Target, the dinitrogenase iron-molybdenum cofactor biosynthesis protein from Bacteria (possibly one domain of it): MAYRMLITHIKKASNRRKMFPMRTALAIWNGRISPVFDVSRQILLLDIENGTIVAKSSQRLDEHDPVRRAARLSEMGVETLLCGAISKPLANLLTAYGIKIISFIAGNVEEVISAYLAGDLPNPAMIMPGCRIRCRKLRNWR
Starting binder, a nanobody: QVQLVESGGGLVQAGGSLRLSCAASGSISNAEVMGWYRQAPGKQRELVAAIFGDDDTGYADSVKGRFTLSRDNAKNTVYLQMNSLKPEDTAVYYCNVMGSNQYWGQGTQVTVSS

Here is the predicted structure of the unmutated complex.
């Protein structure tokens, strides 16, 4: 079992580029990026092929436990998460699943999607207001 | 390391007002985002209102125009002014502060009778 799960994880990471479109998740609330991912409840999933959105779907994320939340995103096939504030323990769990995180984003969901597709995230203009230490890399992206 | 204590909850008639306070044991001036969440019986916790480091705010659609979120950095306190209260606002209200770490208060009960 453990060996098969490891092999499946390696194959999943390799085969995602070959078998599935790139899947990006946004944590959303009221048309905006949700302020705190750890307790966000709504996920917008984007399937992206060659820089074009080929599917959108909305999913609920009802799990509050960080381990279950991270597993849920992995089960959804998420490769990249765009979110607001996120705790270090949850970020570490997502990274362990191979999920790329672009965090401490604030703004309108459609504007964030447009910037992401243009390769313009992280973007200093979309950094969560008043975020200093954990946003330093985002401020220096460009 | 930061403790949050909510107060200001209670029983109020529909149409009434309450002001919730969340007092922090340490400075909140460096928090990336702070907010109020609520959990009604049999429901999941939901975000009611959030305030960012530059005092920009966001509200759930169900409370826009009735609730106002503010803060006083000198007192390390976040406030939720709740006006025109409705029975569906009945819930335990929790304060959340996200900075280097995430902190939750213990909650304060708000009950709105019809």
């Amino acid at each position: 079992m453990a060996y098969r799960m490891l092999i499946t994880h390696i194959k999943k990471a390799s085969n995602r580029r070959k078998m599935f479109p790139m899947r990006t998740a946004l944590a959303i609330w009221n048309g905006r990026i949700s302020p705190v991912f750890d307790v966000s409840r709504q996920i917008l999933l984007l399937d992206i092929e060659n820089g074009t959105i080929v599917a959108k779907s909305s999913q609920r994320l009802d799990e509050h436990d960080p381990v279950r939340r991270a597993a849920r995103l992995s089960e959804m096939g998420v490769e990249t998460l765009l979110c607001g504030a996120i705790s270090k323990p949850l970020a570490n769990l997502l990274t362990a699943y191979g999920i790329k995180i672009i965090s401490f984003i604030a703004g309108n969901v459609e504007e964030v999607i447009s910037a992401y597709l243009a390769g313009d995230l992280p973007n200093p203009a979309m950094i969560m207001p008043g975020c200093r230490i954990r946003c330093r890399k985002l401020r220096n992206w460009r | 390391q930061v403790q949050l204590v909510e107060s200001g909850g209670g029983l109020v008639q529909a149409g009434g007002s309450l002001r919730l306070s969340c007092a922090a044991s340490g400075s909140i001036s460096n928090a990336e985002v702070m907010g109020w969440y609520r959990q009604a019986p049999g429901k999941q916790r939901e975000l009611v209102a959030a305030i960012f480091g530059d005092d920009d705010t966001g509200y759930a659609d169900s409370v826009k125009g009735r609730f106002t979120l503010s803060r006083d950095n000198a007192k390390n306190t976040v406030y939720l002014q709740m006006n025109s209260l409705k029975p569906e606002d009945t819930a335990v209200y929790y304060c959340n502060v996200m900075g280097s770490n995430q902190y939750w208060g213990q909650g304060t009960q708000v009950t709105v009778s019809s």

Residues are numbered sequentially along each chain shown, not by an antibody scheme. Structures and binding effects alike are computed, not measured, and may be wrong.

The site is mostly loops on the target. In the starting model, binder Phe52 and Asp54 in CDR2 lie against the target's Pro129, with Phe52 also meeting Pro35 and Met128. Binder Met98 in CDR3 sits among the target's Val36, Ile86 and Ser87, while the backbone of binder Gly99 hydrogen-bonds to the target's Arg134. In CDR1, binder Glu32 touches the target's Phe104 and Cys131, and Val33 touches Met128. Framework residues Tyr37, Leu47 and Trp104 complete the surface, against the target's Trp29, Pro35 and Val39.

Each round is compared with the reference, the best design so far. At first that is the starting binder.

Round 1: CDR2 positions 52 and 54

Problem: What do the substitutions phenylalanine 52 to arginine and aspartate 54 to serine do together?

Solution: The pair is predicted to weaken binding greatly, so the reference stays. Phe52 had covered the target's Pro35, Met128 and Pro129, and Asp54 also met Pro129. The new model has no reliable placement, so its contacts can't be read. A charged arginine probably suits this nonpolar patch poorly, though the two effects can't be separated.

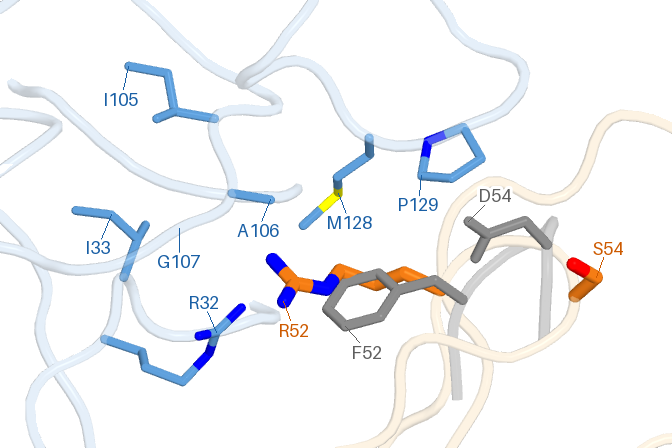
Phenylalanine 52 to arginine and aspartate 54 to serine, with the old side chains gray, the new ones orange and target residues including Pro35's neighbors Arg32 and Ile33, Met128 and Pro129 in blue. These views use one predicted model apiece and draw its polar contacts as dashes; the discussion ignores those that don't recur across predictions.

Round 2: CDR2 position 58

Problem: How does glycine 58 to glutamate, alone, change binding?

Solution: The predicted effect is positive, and this design becomes the reference. Gly58 only brushed the target's Trp29 and Arg32. Glu58 lies against both and forms a salt bridge with Arg32, a likely reason for the gain, since the charges are opposite. Binder Gln44 also gains a hydrogen bond with the target's Asp62.

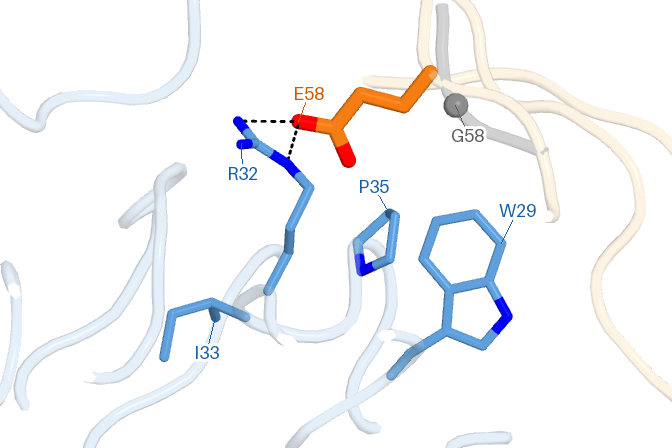
Glycine 58 to glutamate, beside the target's Trp29, Arg32, Ile33 and Pro35.

Round 3: positions 58 and 99

Problem: Glutamate 58 becomes glutamine and glycine 99 becomes valine. Does binding hold?

Solution: No; together they are predicted to diminish binding severely, and the reference is kept. Glutamine is similar in size to glutamate but uncharged, so it can't form the salt bridge with the target's Arg32. The Gly99 backbone bond to the target's Arg134 is also in doubt. With no trustworthy pose, neither substitution can be singled out.

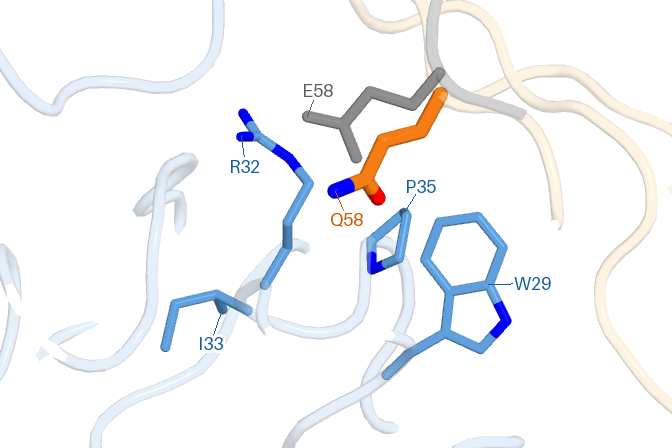
Glutamate 58 to glutamine, laid onto the earlier design's pose near the target's Trp29, Arg32, Ile33 and Pro35.

Round 4: positions 59 and 98

Problem: What follows from tyrosine 59 to asparagine with methionine 98 to isoleucine?

Solution: A large predicted loss of binding; the reference is unchanged. Tyr59 had made light contact with the target's Trp29 and Asn30, while Met98 lay against Val36, Asp38, Ile86 and Ser87. The new arrangement is too uncertain to show which contacts survive. Asparagine's smaller, more polar side chain may suit Trp29 less well.

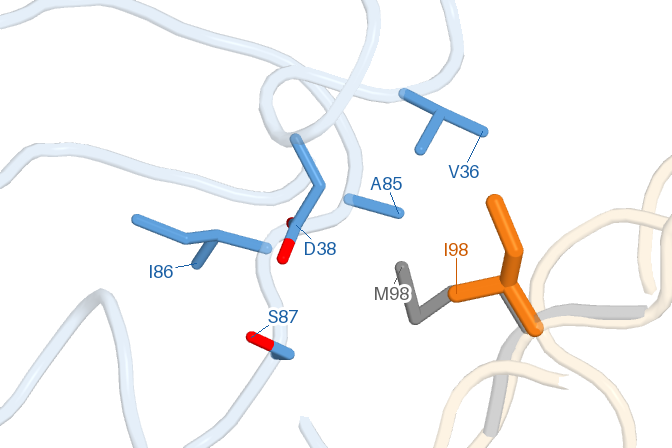
Methionine 98 to isoleucine, laid onto the earlier design's pose near the target's Val36, Asp38, Ala85, Ile86 and Ser87.

Round 5: CDR3 position 99

Problem: Can glycine 99 become threonine, with nothing else altered?

Solution: This single substitution is predicted to weaken binding greatly, and the reference stands. In the reference, the backbone of Gly99 hydrogen-bonds to the target's Arg134. Threonine adds a side chain where glycine has none, and that bulk may disturb the fit. The model can't place the variant confidently, so the cause remains open.

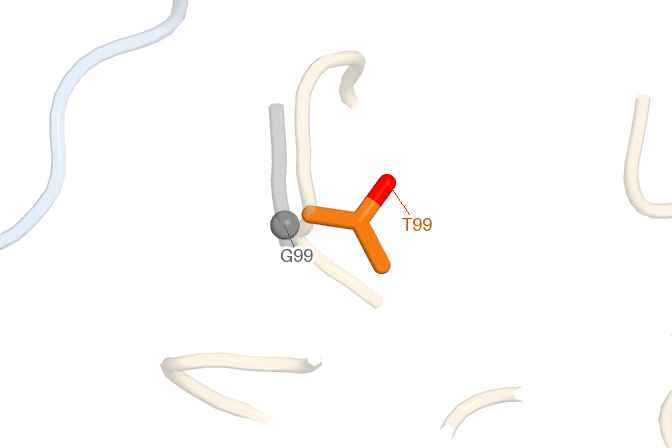
Glycine 99 to threonine, laid onto the earlier design's pose, with no target residue close enough to be drawn.

Round 6: CDR2 positions 50 and 53

Problem: How do alanine 50 to methionine and glycine 53 to proline fare as a pair?

Solution: The predicted effect is strongly negative; the reference remains. Ala50 had rested on the target's Pro35, and Gly53 had shared a backbone-to-backbone hydrogen bond with Pro129. Both new side chains are larger, so crowding is a plausible problem, but no dependable pose confirms it or divides the blame.

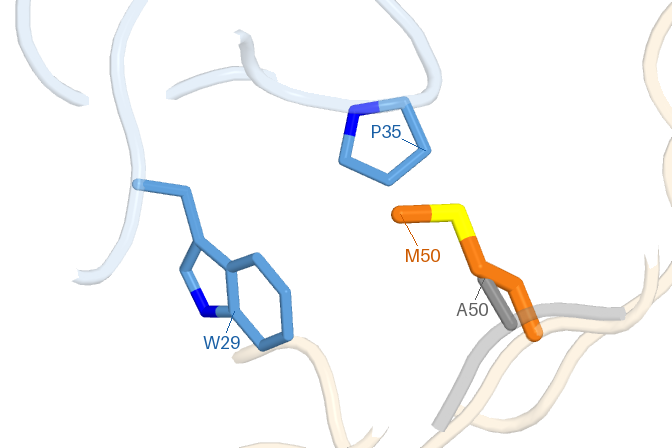
Alanine 50 to methionine, laid onto the earlier design's pose near the target's Trp29 and Pro35.

Round 7: CDR2 positions 54 and 59

Problem: Aspartate 54 lengthens to glutamate and tyrosine 59 becomes tryptophan. What is the effect?

Solution: Binding is predicted to fall sharply, so the reference is retained. Asp54 had touched the target's Pro129 and Gly130; Glu54 holds no steady contact. Trp59 still grazes the target's Trp29 but no longer meets Asn30, and Gly53 loses its backbone bond to Pro129. Keeping the charge at 54 evidently doesn't preserve the contact, perhaps because glutamate is longer.

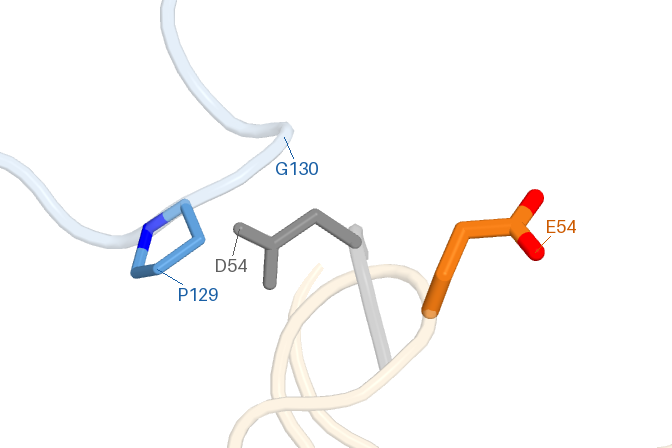
Aspartate 54 to glutamate, beside the target's Pro129 and Gly130.

Round 8: positions 32, 52 and 98

Problem: What if glutamate 32 becomes tryptophan, phenylalanine 52 isoleucine and methionine 98 tyrosine?

Solution: The trio is predicted to weaken binding by a wide margin, leaving the reference in place. Trp32 keeps the target's Phe104 but loses Cys131 and Arg134. Ile52 keeps all of Phe52's contacts, and Tyr98 even adds a hydrogen bond to the backbone of Ser87. Elsewhere, Ala50, Gly53 and Asp54 lose contacts with Pro35 or Pro129. Losing negative Glu32 near positive Arg134 may contribute, but no one substitution can be blamed.

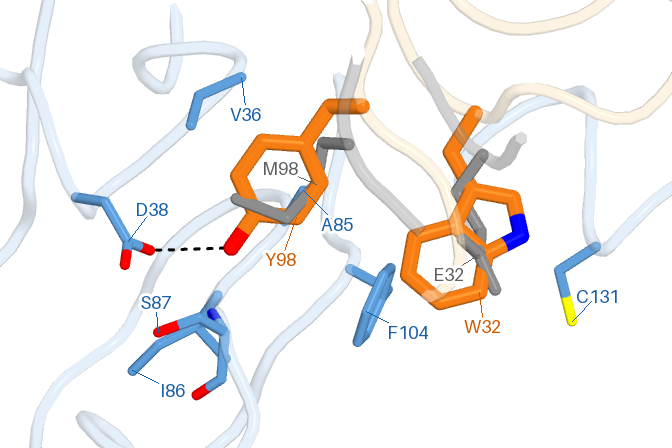
Methionine 98 to tyrosine and glutamate 32 to tryptophan, near target residues including Val36, Ile86, Ser87, Phe104 and Cys131.

Round 9: positions 33 and 54

Problem: Do valine 33 to alanine and aspartate 54 to asparagine help or hurt?

Solution: Together they are predicted to hurt binding badly; the reference carries on. Val33 had touched the target's Met128, and Asp54 had touched Pro129 and Gly130. Alanine is smaller and may fill the space by Met128 less well. The variant's pose is unreliable, so the role of Asn54 is unclear.

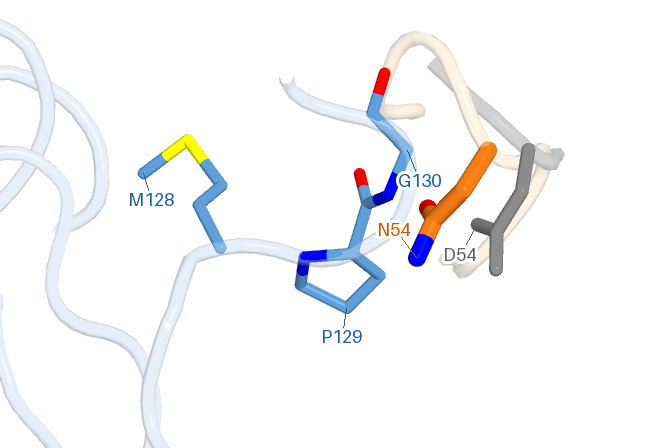
Aspartate 54 to asparagine, laid onto the earlier design's pose near the target's Met128, Pro129 and Gly130.

Round 10: positions 54 and 101

Problem: What do aspartate 54 to serine and asparagine 101 to aspartate do?

Solution: They are predicted to strengthen binding, and the design carrying both becomes the reference. Ser54 still touches the target's Pro129 and gains a backbone-to-backbone hydrogen bond with it. Asp101 has no steady target contact, and Phe52 loses Pro35. The small, uncharged serine may fit better beside proline, but the pair was never split, so credit stays shared.

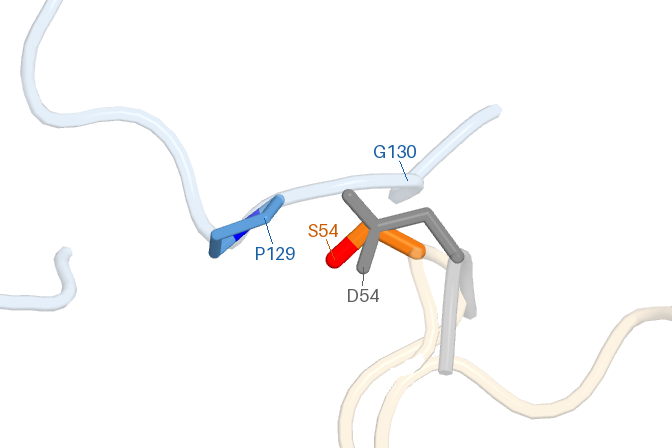
Aspartate 54 to serine, beside the target's Pro129 and Gly130.

Round 11: CDR2 positions 52 and 53

Problem: How does binding respond to phenylalanine 52 to leucine and glycine 53 to tyrosine?

Solution: It is predicted to drop greatly, and the reference holds. Leu52 only skims the target's Met128, where Phe52 had covered Met128 and Pro129. Tyr53 merely grazes Pro129 and Gly130, and the backbone bonds from positions 53 and 54 to Pro129 disappear. The bulk of tyrosine in place of glycine may push this loop away.

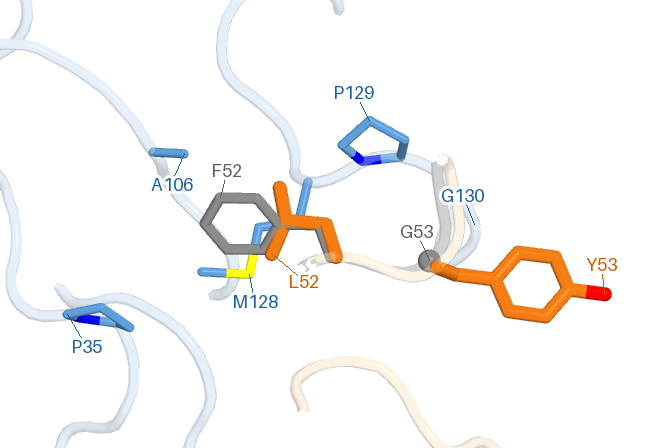
Phenylalanine 52 to leucine and glycine 53 to tyrosine, near the target's Pro35, Ala106, Met128, Pro129 and Gly130.

Round 12: CDR3 position 99 again

Problem: With Ser54 and Asp101 now in the reference, what does glycine 99 to threonine do?

Solution: It is again predicted to diminish binding greatly, and the reference is unaltered. The whole pose shifts: the backbone bond to the target's Arg134 goes, as do Glu32's contact with Cys131 and Gln44's with Arg41. Threonine's added size may again be the trouble.

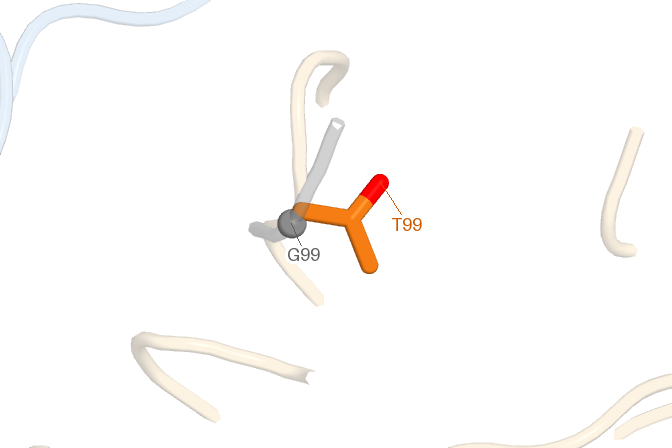
Glycine 99 to threonine, with the old binder laid onto the new pose and no target residue close enough to be drawn.

Round 13: positions 30, 98 and 102

Problem: Asparagine 30 becomes aspartate, methionine 98 tyrosine and glutamine 102 isoleucine. What results?

Solution: A markedly negative predicted effect; the reference persists. Yet Asp30 trades a hydrogen bond with the target's Arg132 for a salt bridge, Tyr98 bonds to the backbone of Ile86, and Ile102 settles on Asp38. Against that, Tyr98 loses Ser87 and Gln44 loses Arg41. These contacts don't clearly explain so large a loss.

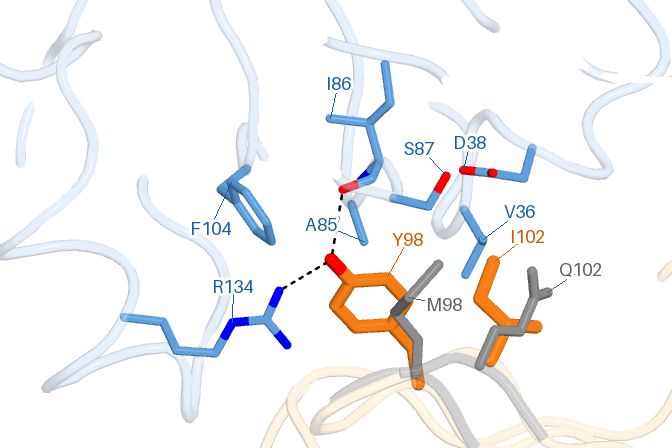
Methionine 98 to tyrosine and glutamine 102 to isoleucine, near target residues including Val36, Asp38, Ile86 and Phe104.

Round 14: positions 56, 58 and 98

Problem: What happens with aspartate 56 to arginine, glutamate 58 to methionine and methionine 98 to histidine?

Solution: The set is predicted to weaken binding severely, so the reference is not replaced. Arg56 gains contact with the target's Pro129. Met58 still covers Trp29 and Arg32 but gives up the salt bridge. His98 bonds to the backbone of Ser87 yet loses Val36, and the pose shifts. More polar histidine may suit the nonpolar neighbors less, though the causes are tangled.

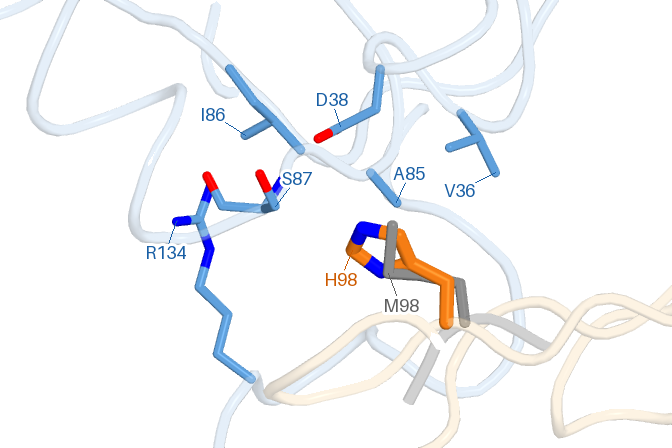
Methionine 98 to histidine, near target residues including Val36, Ala85, Ile86 and Ser87.

Round 15: positions 30 and 98

Problem: Do asparagine 30 to serine and methionine 98 to phenylalanine shift the balance?

Solution: Hardly: predicted binding is about the same, and the reference stays. Ser30 loses the hydrogen bond with the target's Arg132. Phe98 keeps Val36, Ile86 and Ser87 and adds Ala85 and Phe104, while the backbone of Ser100 bonds to Arg134. The larger aromatic contact may offset the loss at position 30.

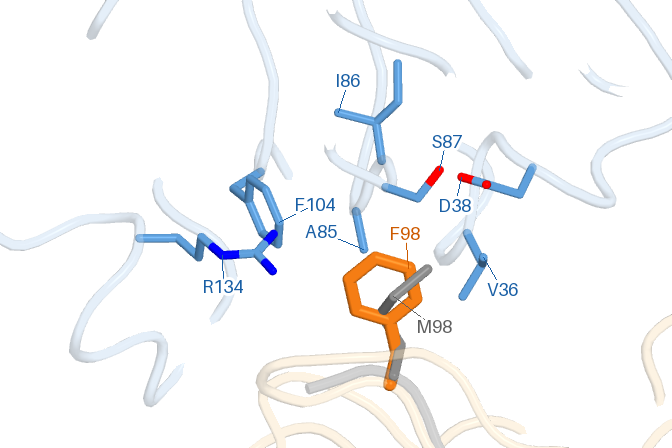
Methionine 98 to phenylalanine, near target residues including Val36, Ala85, Ile86, Ser87 and Phe104.

Round 16: positions 32, 98 and 99

Problem: What is the combined effect of glutamate 32 to valine, methionine 98 to phenylalanine and glycine 99 to threonine?

Solution: The combination is predicted to boost binding, and it becomes the reference. Val32 gives up a salt bridge with the target's Arg134 but touches Phe104, Met128 and Cys135, a nonpolar setting that probably suits it. Phe98 again reaches Ala85 and Phe104. Thr99 only brushes Arg134 and Leu138, while the backbone of Asn30 now bonds to Arg134. Threonine 99 lost twice alone, so its acceptance here seems to depend on its partners; which one matters is unknown.

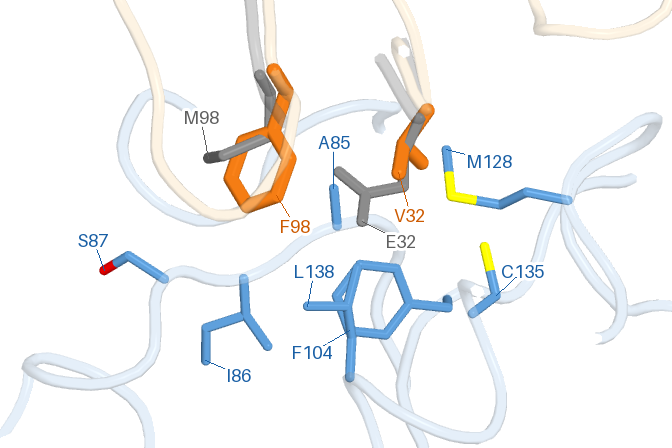
Methionine 98 to phenylalanine and glutamate 32 to valine, near target residues including Ala85, Ile86, Phe104, Met128 and Cys135.

Round 17: positions 53 and 101

Problem: Where do glycine 53 to serine and aspartate 101 to threonine leave the design?

Solution: Roughly level in predicted binding, so the reference is kept. Ser53's side chain hydrogen-bonds to the backbone of the target's Pro129, Gly130 and Cys131, replacing Gly53's backbone bond to Pro129. Thr101 removes a negative charge that sat near the target's negative Asp38, but only grazes Ser87. Neither apparent improvement yields a clear gain, and the contacts don't say why.

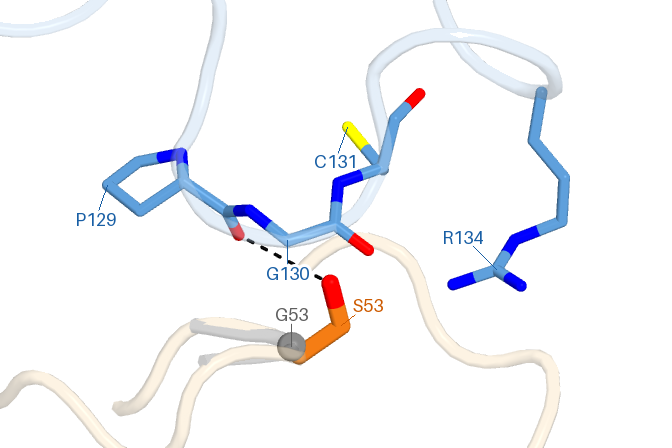
Glycine 53 to serine, beside the target's Pro129, Gly130, Cys131 and Arg134.

Round 18: positions 58 and 102

Problem: Can glutamate 58 and glutamine 102 both become isoleucine?

Solution: Predicted binding is essentially unchanged, and the reference remains. Ile58 loses the salt bridge with the target's Arg32 but still lies against it and Trp29. Ile102 makes the same faint contacts as before, and Ala50 loses Pro35. Nonpolar contact with Trp29 may partly make up for the missing charge pair.

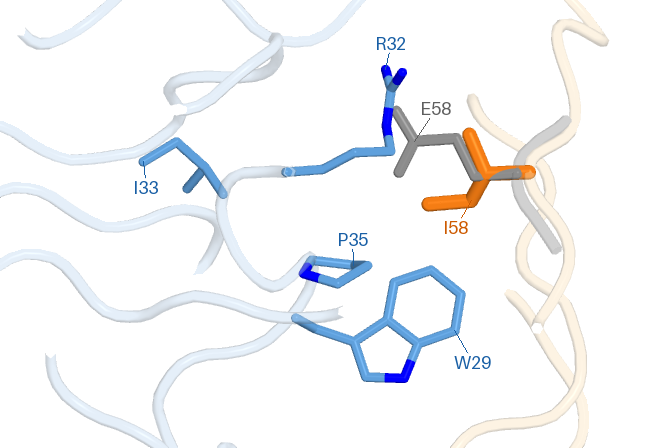
Glutamate 58 to isoleucine, near the target's Trp29, Arg32, Ile33 and Pro35.

The best design

The design from round 16 is the overall best, predicted to bind far more strongly than the start. It carries Val32, Ser54, Glu58, Phe98, Thr99 and Asp101: QVQLVESGGGLVQAGGSLRLSCAASGSISNAVVMGWYRQAPGKQRELVAAIFGSDDTEYADSVKGRFTLSRDNAKNTVYLQMNSLKPEDTAVYYCNVFTSDQYWGQGTQVTVSS

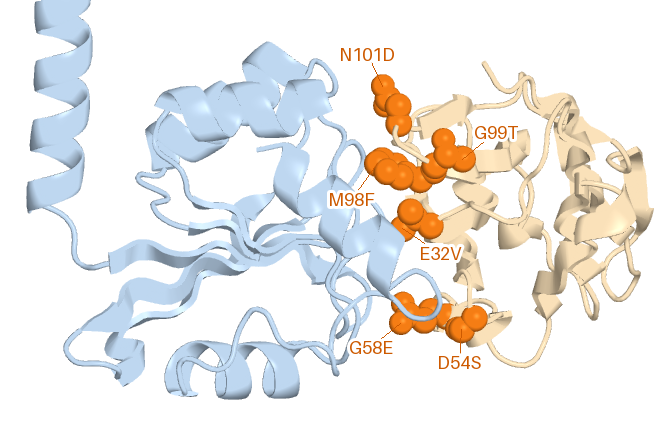
The whole final complex, with the target pale blue, the binder pale orange and the side chains that differ from the start shown as orange spheres.

What this target wants from a binder

The predictions favor a broad nonpolar surface with one well-placed charge. At binder position 58, glutamate is the best supported choice: it helped alone, pairing with the target's Arg32 beside Trp29. Isoleucine also held up, so the charge is useful but perhaps not essential.

At position 98, a large nonpolar side chain is favored, with phenylalanine reaching the target's Val36, Ala85, Ile86 and Phe104. Tyrosine, histidine and isoleucine appeared only in losing sets, so the case against each is suggestive. Valine at 32 suits the neighboring Phe104, Met128 and Cys135, at least alongside Phe98 and Thr99.

In CDR2, keep phenylalanine 52 over the target's Met128 and Pro129; every replacement lost, though always with a partner. Keep position 53 small: glycine or serine holds, while proline and tyrosine came in losing pairs. Serine 54 is favored in the final setting, but it also appeared in a losing pair with Arg52.

Avoid changing glycine 99 to threonine by itself; the predictions accept it only with Val32 and Phe98. Aspartate 101 has no evident contact to justify it, and lies near the target's like-charged Asp38. Framework residues Tyr37, Leu47 and Trp104 touch the target's Val39, Trp29 and Pro35 but were never varied, so keeping them is the cautious choice.